# A nanobody against a phage T5 Orf172 domain protein

The target was the bacteriophage T5 Orf172 DNA-binding domain-containing protein, possibly just one domain of it. The site was a helical surface that mixed hydrophobic patches with charged side chains.

Target sequence: MNRREERKRIDELRRNHRGSVKDILTDPAYPPDDPHNIPGVYFIVQYADWVNGGKPYQVKIGKSDDPRRRLADLQTGNPAELDLAHVIYAPDSVRRHALETDLQHSFRHLHVVREWFSWCDELSDYISTSCREQCWERWYL

Starting nanobody: QVQLQESGGGLVQAGGSLRLSCAVSGIDFDSVAIYWYRQAPGKQRELVAIIALNGETFYADSAKGRFTISRDNTKNTVYLQMDNLKPEDTAVYYCNAVKLVPEYWGQGTQVTVSS

Folding the sequences together gives this model.
Amino acid sequence: MNRREERKRIDELRRNHRGSVKDILTDPAYPPDDPHNIPGVYFIVQYADWVNGGKPYQVKIGKSDDPRRRLADLQTGNPAELDLAHVIYAPDSVRRHALETDLQHSFRHLHVVREWFSWCDELSDYISTSCREQCWERWYL
Amino acid sequence: QVQLQESGGGLVQAGGSLRLSCAVSGIDFDSVAIYWYRQAPGKQRELVAIIALNGETFYADSAKGRFTISRDNTKNTVYLQMDNLKPEDTAVYYCNAVKLVPEYWGQGTQVTVSS
Repeated sequence: MNRREERKRIDELRRNHRGSVKDILTDPAYPPDDPHNIPGVYFIVQYADWVNGGKPYQVKIGKSDDPRRRLADLQTGNPAELDLAHVIYAPDSVRRHALETDLQHSFRHLHVVREWFSWCDELSDYISTSCREQCWERWYL
Repeated sequence: QVQLQESGGGLVQAGGSLRLSCAVSGIDFDSVAIYWYRQAPGKQRELVAIIALNGETFYADSAKGRFTISRDNTKNTVYLQMDNLKPEDTAVYYCNAVKLVPEYWGQGTQVTVSS
């Protein structure tokens, strides 16, 4: 796919998105270039060094209206590599707070310190399922 | 099979009260948060109130001080007590059960507030 043609098509969809979610759902060339550029509850993973086989070590569950900016801020103060693994859409502060509360409560058995949780198959499977459903079924319905 | 059934809607005069119910079946009631939304004709659906998994409650600004969300685990039911109702509260009210990723919705219950 030509990058210029795809960007033009995405820009047109974003300009026209205001009035209809159905138009987005019927366009196979959509989703957005950056599905993490949305307000919501984020999962920021911390990679250990090479001894972890390239898997995340811990994950921060938090809320932001701009998760990409939040990642950059956190990275500045953290010598370990951070990455934004997923964002669950929550457009207002009330829903972001409630969703963050429920996620931190549900994964409290994995809690390490503050808002950081141990990485494991349970969290990995949840994030994968949430991403699939949000990107194709929940987000675009 | 998961089912959500709203009830308790109807016609009420301004300043009056209604209690909406959301009965949940087919899923572990303790495993879901309940969200109340409303949608008036010609408007976007908007959040009203949330009762989270840990029992903490959250309210939209339009609902604060007038609406109270609560749950009864013995009846697997969430309530939305609506007091001091105003004509602008006229809408279809929906409950939504959230088990983190899968969501389940009721069919809605109409609330009409006359002036």

All structures and effects on binding described here came from computational prediction, not from experiments. Residues were numbered sequentially along each chain, without an antibody numbering scheme. Each candidate was made by editing the nanobody and was compared with the parent, the best design up to that point.

## CDR2 and its surroundings

The first candidate carried Leu53Glu in CDR2. Leu53 had packed against the target's Asp102 and hydrogen-bonded to it through the backbone. Predicted affinity fell sharply. No reliable pose emerged, plausibly because the edit put a negative charge beside an aspartate.

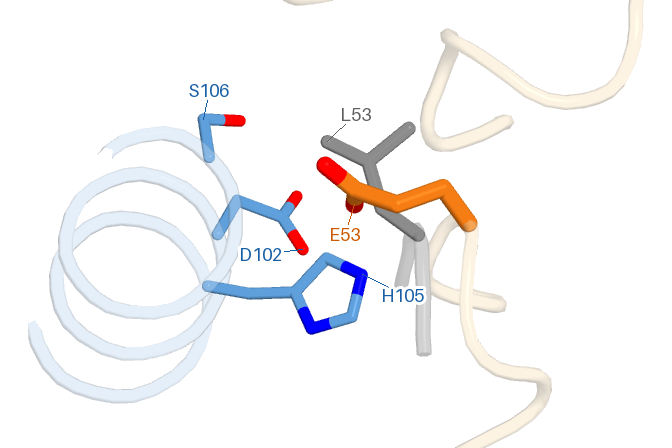
Leu53Glu laid onto the parent's pose near target Asp102, His105 and Ser106, with the old side chain gray, the new one orange and target residues blue. Only one of the repeated predictions is pictured each time, with dashes for its possible hydrogen bonds; a bond that most other predictions lack is treated as absent in the text.

Leu53Tyr put an aromatic ring at the same contact with target Asp102. This candidate ranked far worse and could not be placed with confidence. Tyrosine is uncharged and keeps the backbone groups, so the position probably depended on side-chain shape as well as charge.

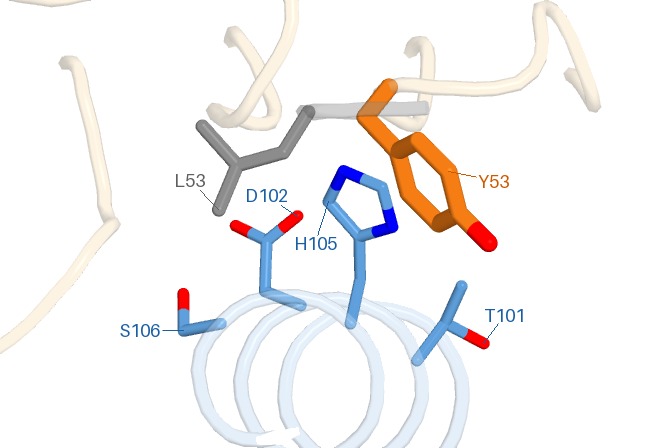
Leu53Tyr with target Thr101, Asp102, His105 and Ser106.

Tyr59Gly in CDR2 came with Glu103Gln in CDR3. Tyr59 had only grazed the target's Val94, and Glu103 had no consistent contact. The pair was predicted to be strongly deleterious, and the pose became uncertain. Lost contacts hardly explained this, though glycine may have loosened the strand following the CDR2 turn.

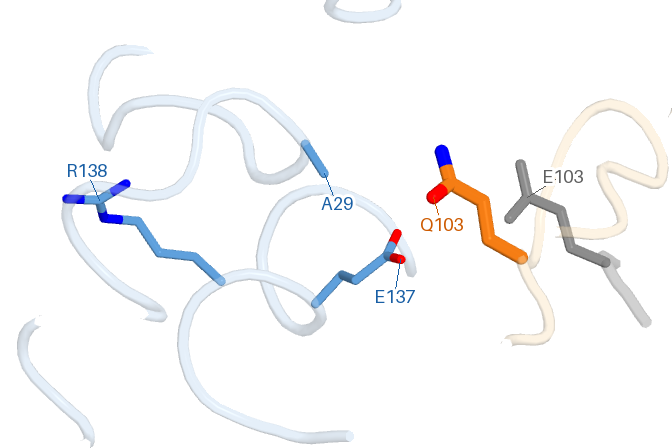
Glu103Gln with target Ala29, Glu137 and Arg138.

Another candidate combined Ala52Leu and Phe58Asn in CDR2. Ala52 had brushed the target's Asp102, while Phe58 had rested on its His97 and Ala98. Computed binding went down steeply, with no dependable pose. Crowding by leucine, loss of the ring, or both could have been responsible.

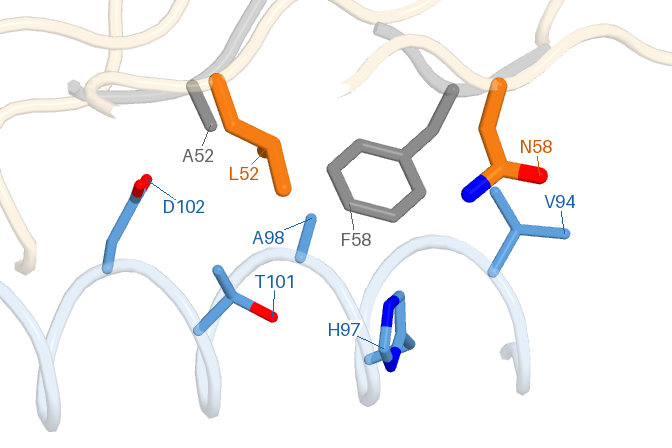
Ala52Leu and Phe58Asn with target Val94, His97, Ala98, Thr101 and Asp102.

In CDR1, Ala33Val enlarged a residue that had lightly touched target Asp102. Predicted affinity was much lower, and the complex was poorly defined. A branched, nonpolar group may have crowded the carboxylate while offering it no hydrogen bond.

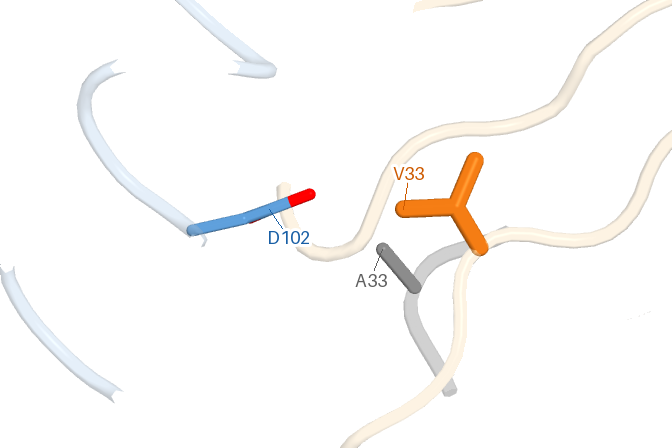
Ala33Val beside target Asp102.

Phe58Trp was paired with Val101Asn in CDR3. Phe58 had covered the target's His97 and Ala98, and Val101 had packed on its Tyr126, Ser130 and Glu133. The candidate ranked far below the parent and lacked a trustworthy pose. Either a larger ring or a polar replacement for valine might have disrupted packing.

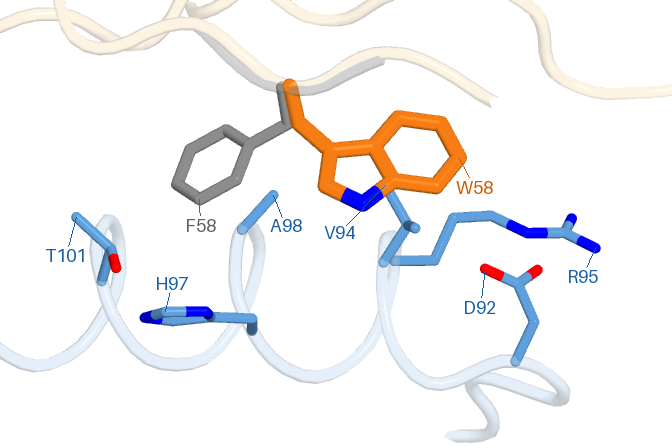
Phe58Trp laid onto the parent's pose near target Val94, Arg95, His97 and Ala98.

Asn54Asp changed the CDR2 residue that lay against target His105. The edit was predicted to be highly deleterious, leaving the binding mode unresolved. Since asparagine and aspartate are nearly the same shape, the likely cause was the added negative charge near target Asp102, or the loss of the amide's hydrogen-bond donor.

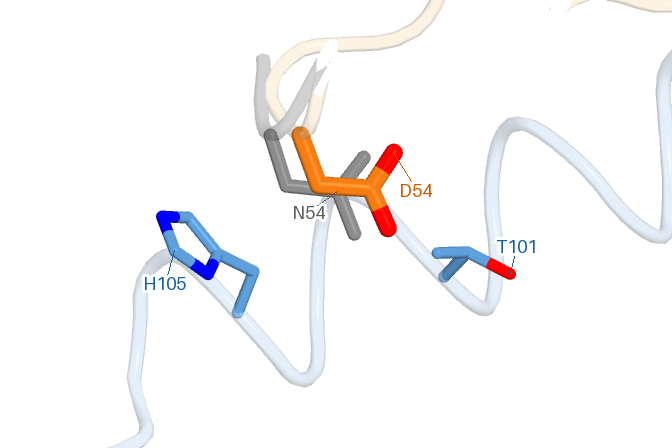
Asn54Asp with target Thr101 and His105.

Phe58Ile and Val101Leu kept both positions hydrophobic but reshaped the side chains that had met target His97 and Ala98, and target Tyr126, Ser130 and Glu133, respectively. Predicted affinity dropped a long way, and no convincing pose was found. Hydrophobicity alone was apparently insufficient at one or both positions.

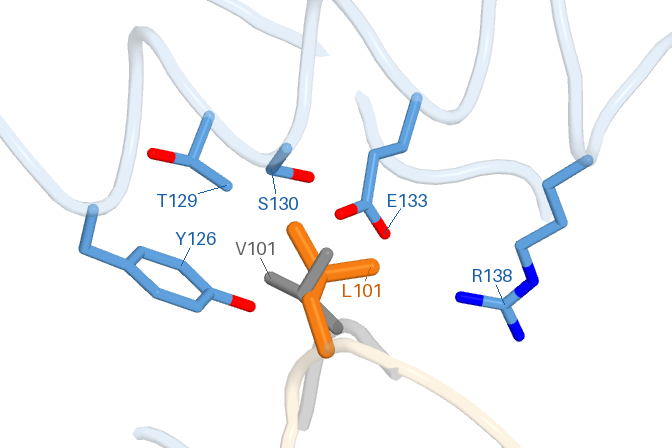
Val101Leu laid onto the parent's pose near target Tyr126, Thr129, Ser130 and Glu133.

## Around the target's Asp102

Ala33Ser and Asn54Thr changed the residues that had brushed target Asp102 and packed on target His105, respectively. Predicted affinity rose, and this candidate became the parent. Ser33 formed a hydrogen bond to Asp102, while Thr54 kept His105 and also reached the target's Thr101. A small hydroxyl suits a carboxylate, and threonine's methyl offers packing without charge, so either edit or both may have helped.

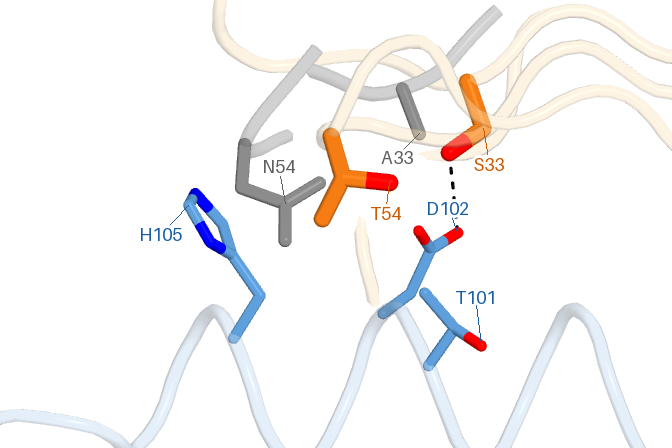
Ala33Ser and Asn54Thr with target Thr101, Asp102 and His105.

Tyr35Ser in CDR1 was combined with Leu53Glu. Tyr35 had packed on the target's Arg95, and Leu53 now lay against its His105 as well as Asp102. The candidate ranked much worse, with no credible pose. Leu53Glu had done as badly alone, so little could be inferred about Tyr35.

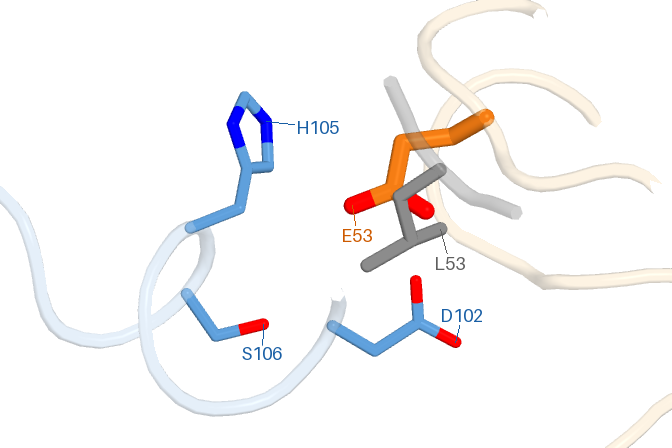
Leu53Glu laid onto the parent's pose near target Asp102, His105 and Ser106.

Ser33Tyr replaced the serine that hydrogen-bonded to target Asp102. Computed binding went down heavily, and the nanobody had no well-defined placement. Tyrosine also has a hydroxyl, but at the far end of a bulky ring. Together with the valine result, this suggested room for only a small side chain.

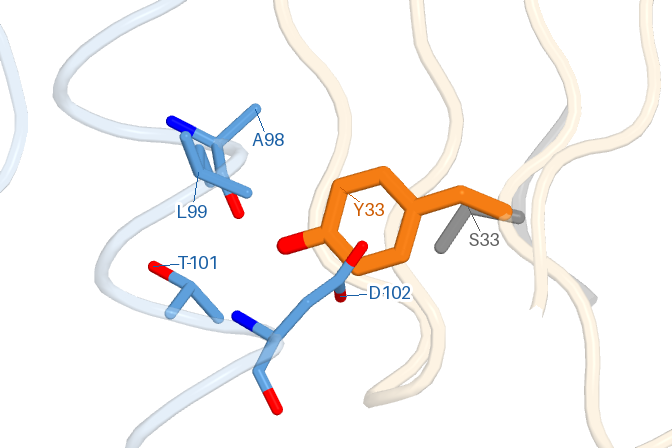
Ser33Tyr laid onto the parent's pose near target Ala98, Leu99, Thr101 and Asp102.

## CDR3 and the CDR2 packing face

Lys99Gln removed a positive charge from a CDR3 residue with no persistent target contact. The edit was predicted to be beneficial and was carried forward. Gln99 made no lasting contact either, although the nanobody's Ile50 gained packing on target Val94. The contacts did not clearly explain the gain, which may have come indirectly through the loop's conformation or charge.

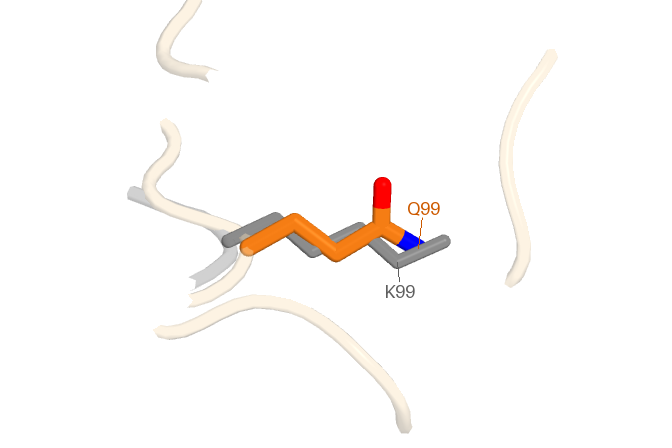
Lys99Gln, with no target residue near enough to be drawn.

Leu53Ile and Phe58Ile altered the CDR2 residues that had packed on target Asp102 and His105, and on target His97 and Ala98. Predicted affinity was far lower, and the pose was unreliable. Isoleucine branches closer to the backbone than leucine and lacks phenylalanine's flat face, so either edit could have spoiled the fit.

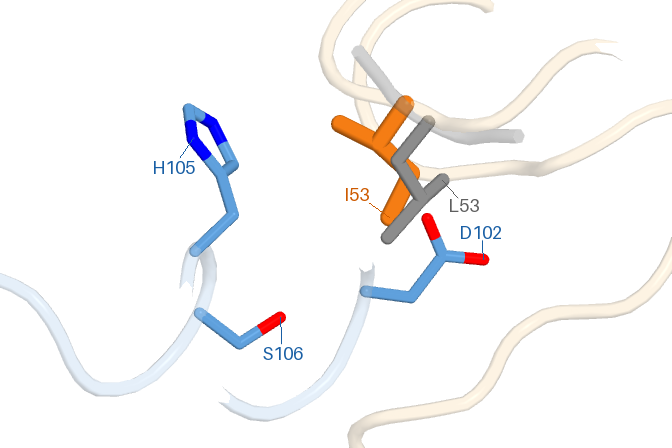
Leu53Ile with target Asp102, His105 and Ser106.

Phe58Leu, made alone, replaced the ring lying on target His97 and Ala98. It ranked far worse. Leu58 still packed on both residues, and the nanobody's Glu56 even gained a hydrogen bond to His97. The contacts therefore did not account for the loss, but a broad, flat ring may have covered this patch better than leucine could.

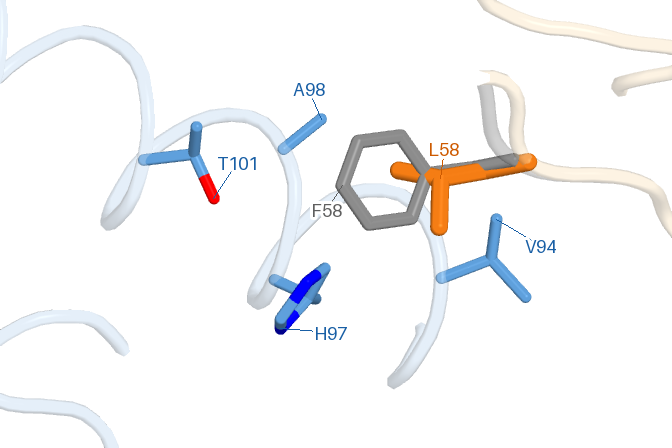
Phe58Leu with target Val94, His97, Ala98 and Thr101.

Ala52Val came with Pro102Gly in CDR3. Ala52 had skimmed the target's Thr101 and Asp102, while the nanobody's Pro102 had no regular contact. Computed binding went up, and both edits entered the parent. Val52 packed on target Ala98 and Asp102, whereas Gly102 made no steady contact. The nanobody's Leu100 gained target Ser106 but lost Asp102, its Ile50 lost target Val94, and its Thr54 lost target Thr101. Valine may have filled a small gap and glycine may have let CDR3 resettle, but their contributions were not separated.

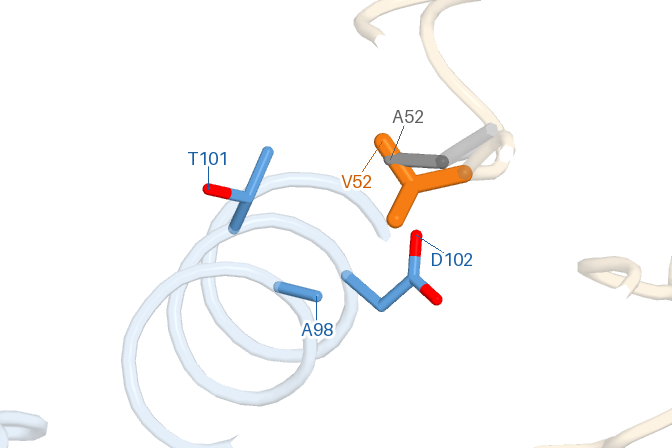
Ala52Val with target Ala98, Thr101 and Asp102.

Tyr35Leu was paired with Glu56Tyr in CDR2. By then Tyr35 had only glancing contact with target Arg95, Ala98 and Leu99, and Glu56 with target Thr101. Predicted affinity fell markedly, and no pose could be trusted. Such light contacts explained little, though Tyr35 may have supported neighboring side chains or the new tyrosine may have been too bulky.

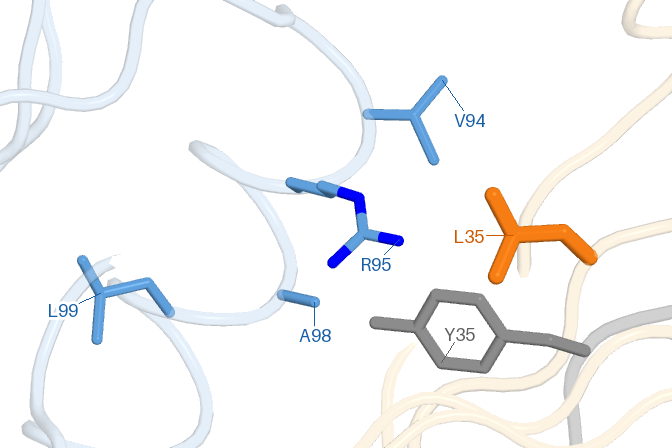
Tyr35Leu with target Val94, Arg95, Ala98 and Leu99.

## Contacts with the target's His97 and Tyr126

Phe58His and Val101Ala changed the ring on target His97 and Ala98 and the valine then packed on target Tyr126 and Thr129. The pair was predicted to be strongly deleterious. The pose shifted, with His58 touching target Val94, His97 and Ala98 and Ala101 holding no stable contact. The nanobody's Leu100 gained target Leu103, while its framework Leu47 lost target Arg95. A more polar ring, a shortened CDR3 side chain, or both probably weakened the packing.

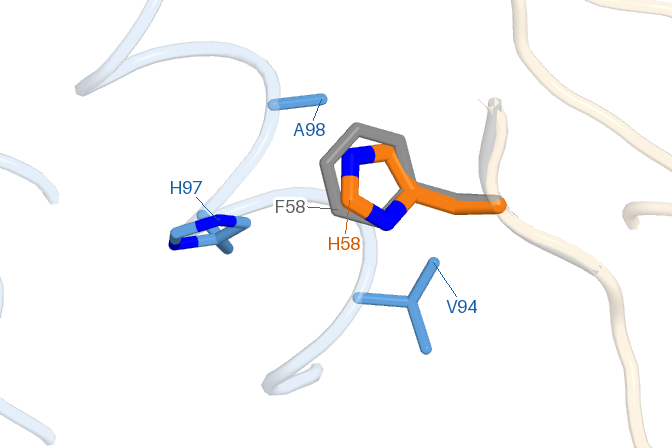
Phe58His near target Val94, His97 and Ala98, with the parent laid onto the new pose.

Leu100Asp and Val101Ala edited adjacent CDR3 residues. Leu100 had packed on the target's Ser106, Phe107 and Tyr126, with a backbone hydrogen bond to Tyr126, and Val101 had packed on target Tyr126 and Thr129. The candidate ranked far worse. Asp100 only grazed Tyr126, and Ala101 lay against target Glu133 instead. Short or charged side chains were probably poor partners for this aromatic patch, although neither edit was tested alone.

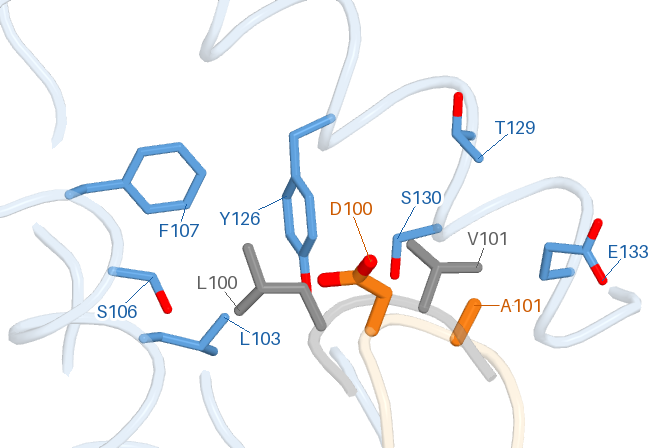
Leu100Asp and Val101Ala with target Ser106, Phe107, Tyr126, Thr129 and Glu133.

## The resulting complex

The best design carried Ala33Ser, Ala52Val, Asn54Thr, Lys99Gln and Pro102Gly. It ranked far better than the starting nanobody, and its interface was predicted with confidence.

Final nanobody: QVQLQESGGGLVQAGGSLRLSCAVSGIDFDSVSIYWYRQAPGKQRELVAIIVLTGETFYADSAKGRFTISRDNTKNTVYLQMDNLKPEDTAVYYCNAVQLVGEYWGQGTQVTVSS

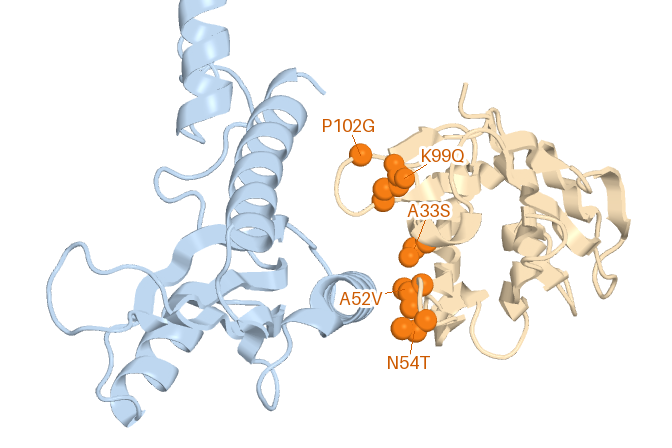
The whole final complex, with the target pale blue, the nanobody pale orange and side chains that differ from the start shown as orange spheres.

## What the target wanted from a binder

The predictions favored compact, uncharged side chains around the target's Asp102. On the nanobody, Ser33 supplied a hydrogen bond, Val52 packed closely, Leu53 combined packing with a backbone hydrogen bond, and Thr54 rested on target His105. Leu53 withstood none of the replacements tried.

On one side, the modelled interface relied on the nanobody's Phe58 over target His97 and Ala98, with hydrophobic Leu47 and Ile50 covering target Val94, Arg95 and Ala98. Every candidate lacking Phe58 ranked far worse, though only leucine was tried alone. On the other side, the predictions favored keeping the aliphatic Leu100 and Val101 against the patch around target Tyr126, on the evidence of paired edits.

Elsewhere in CDR3, glutamine was favored over lysine at nanobody position 99, and Gly102 was part of an improved pair. The nanobody's Glu103 remained close to the like-charged target Glu137, and neutralizing it had never been tested in isolation.

The predictions argued against acidic residues at nanobody positions 53 and 54, branched or bulky side chains at 33, tyrosine at 53, and giving up the phenyl ring at 58 or the hydrophobic contacts at 100 and 101.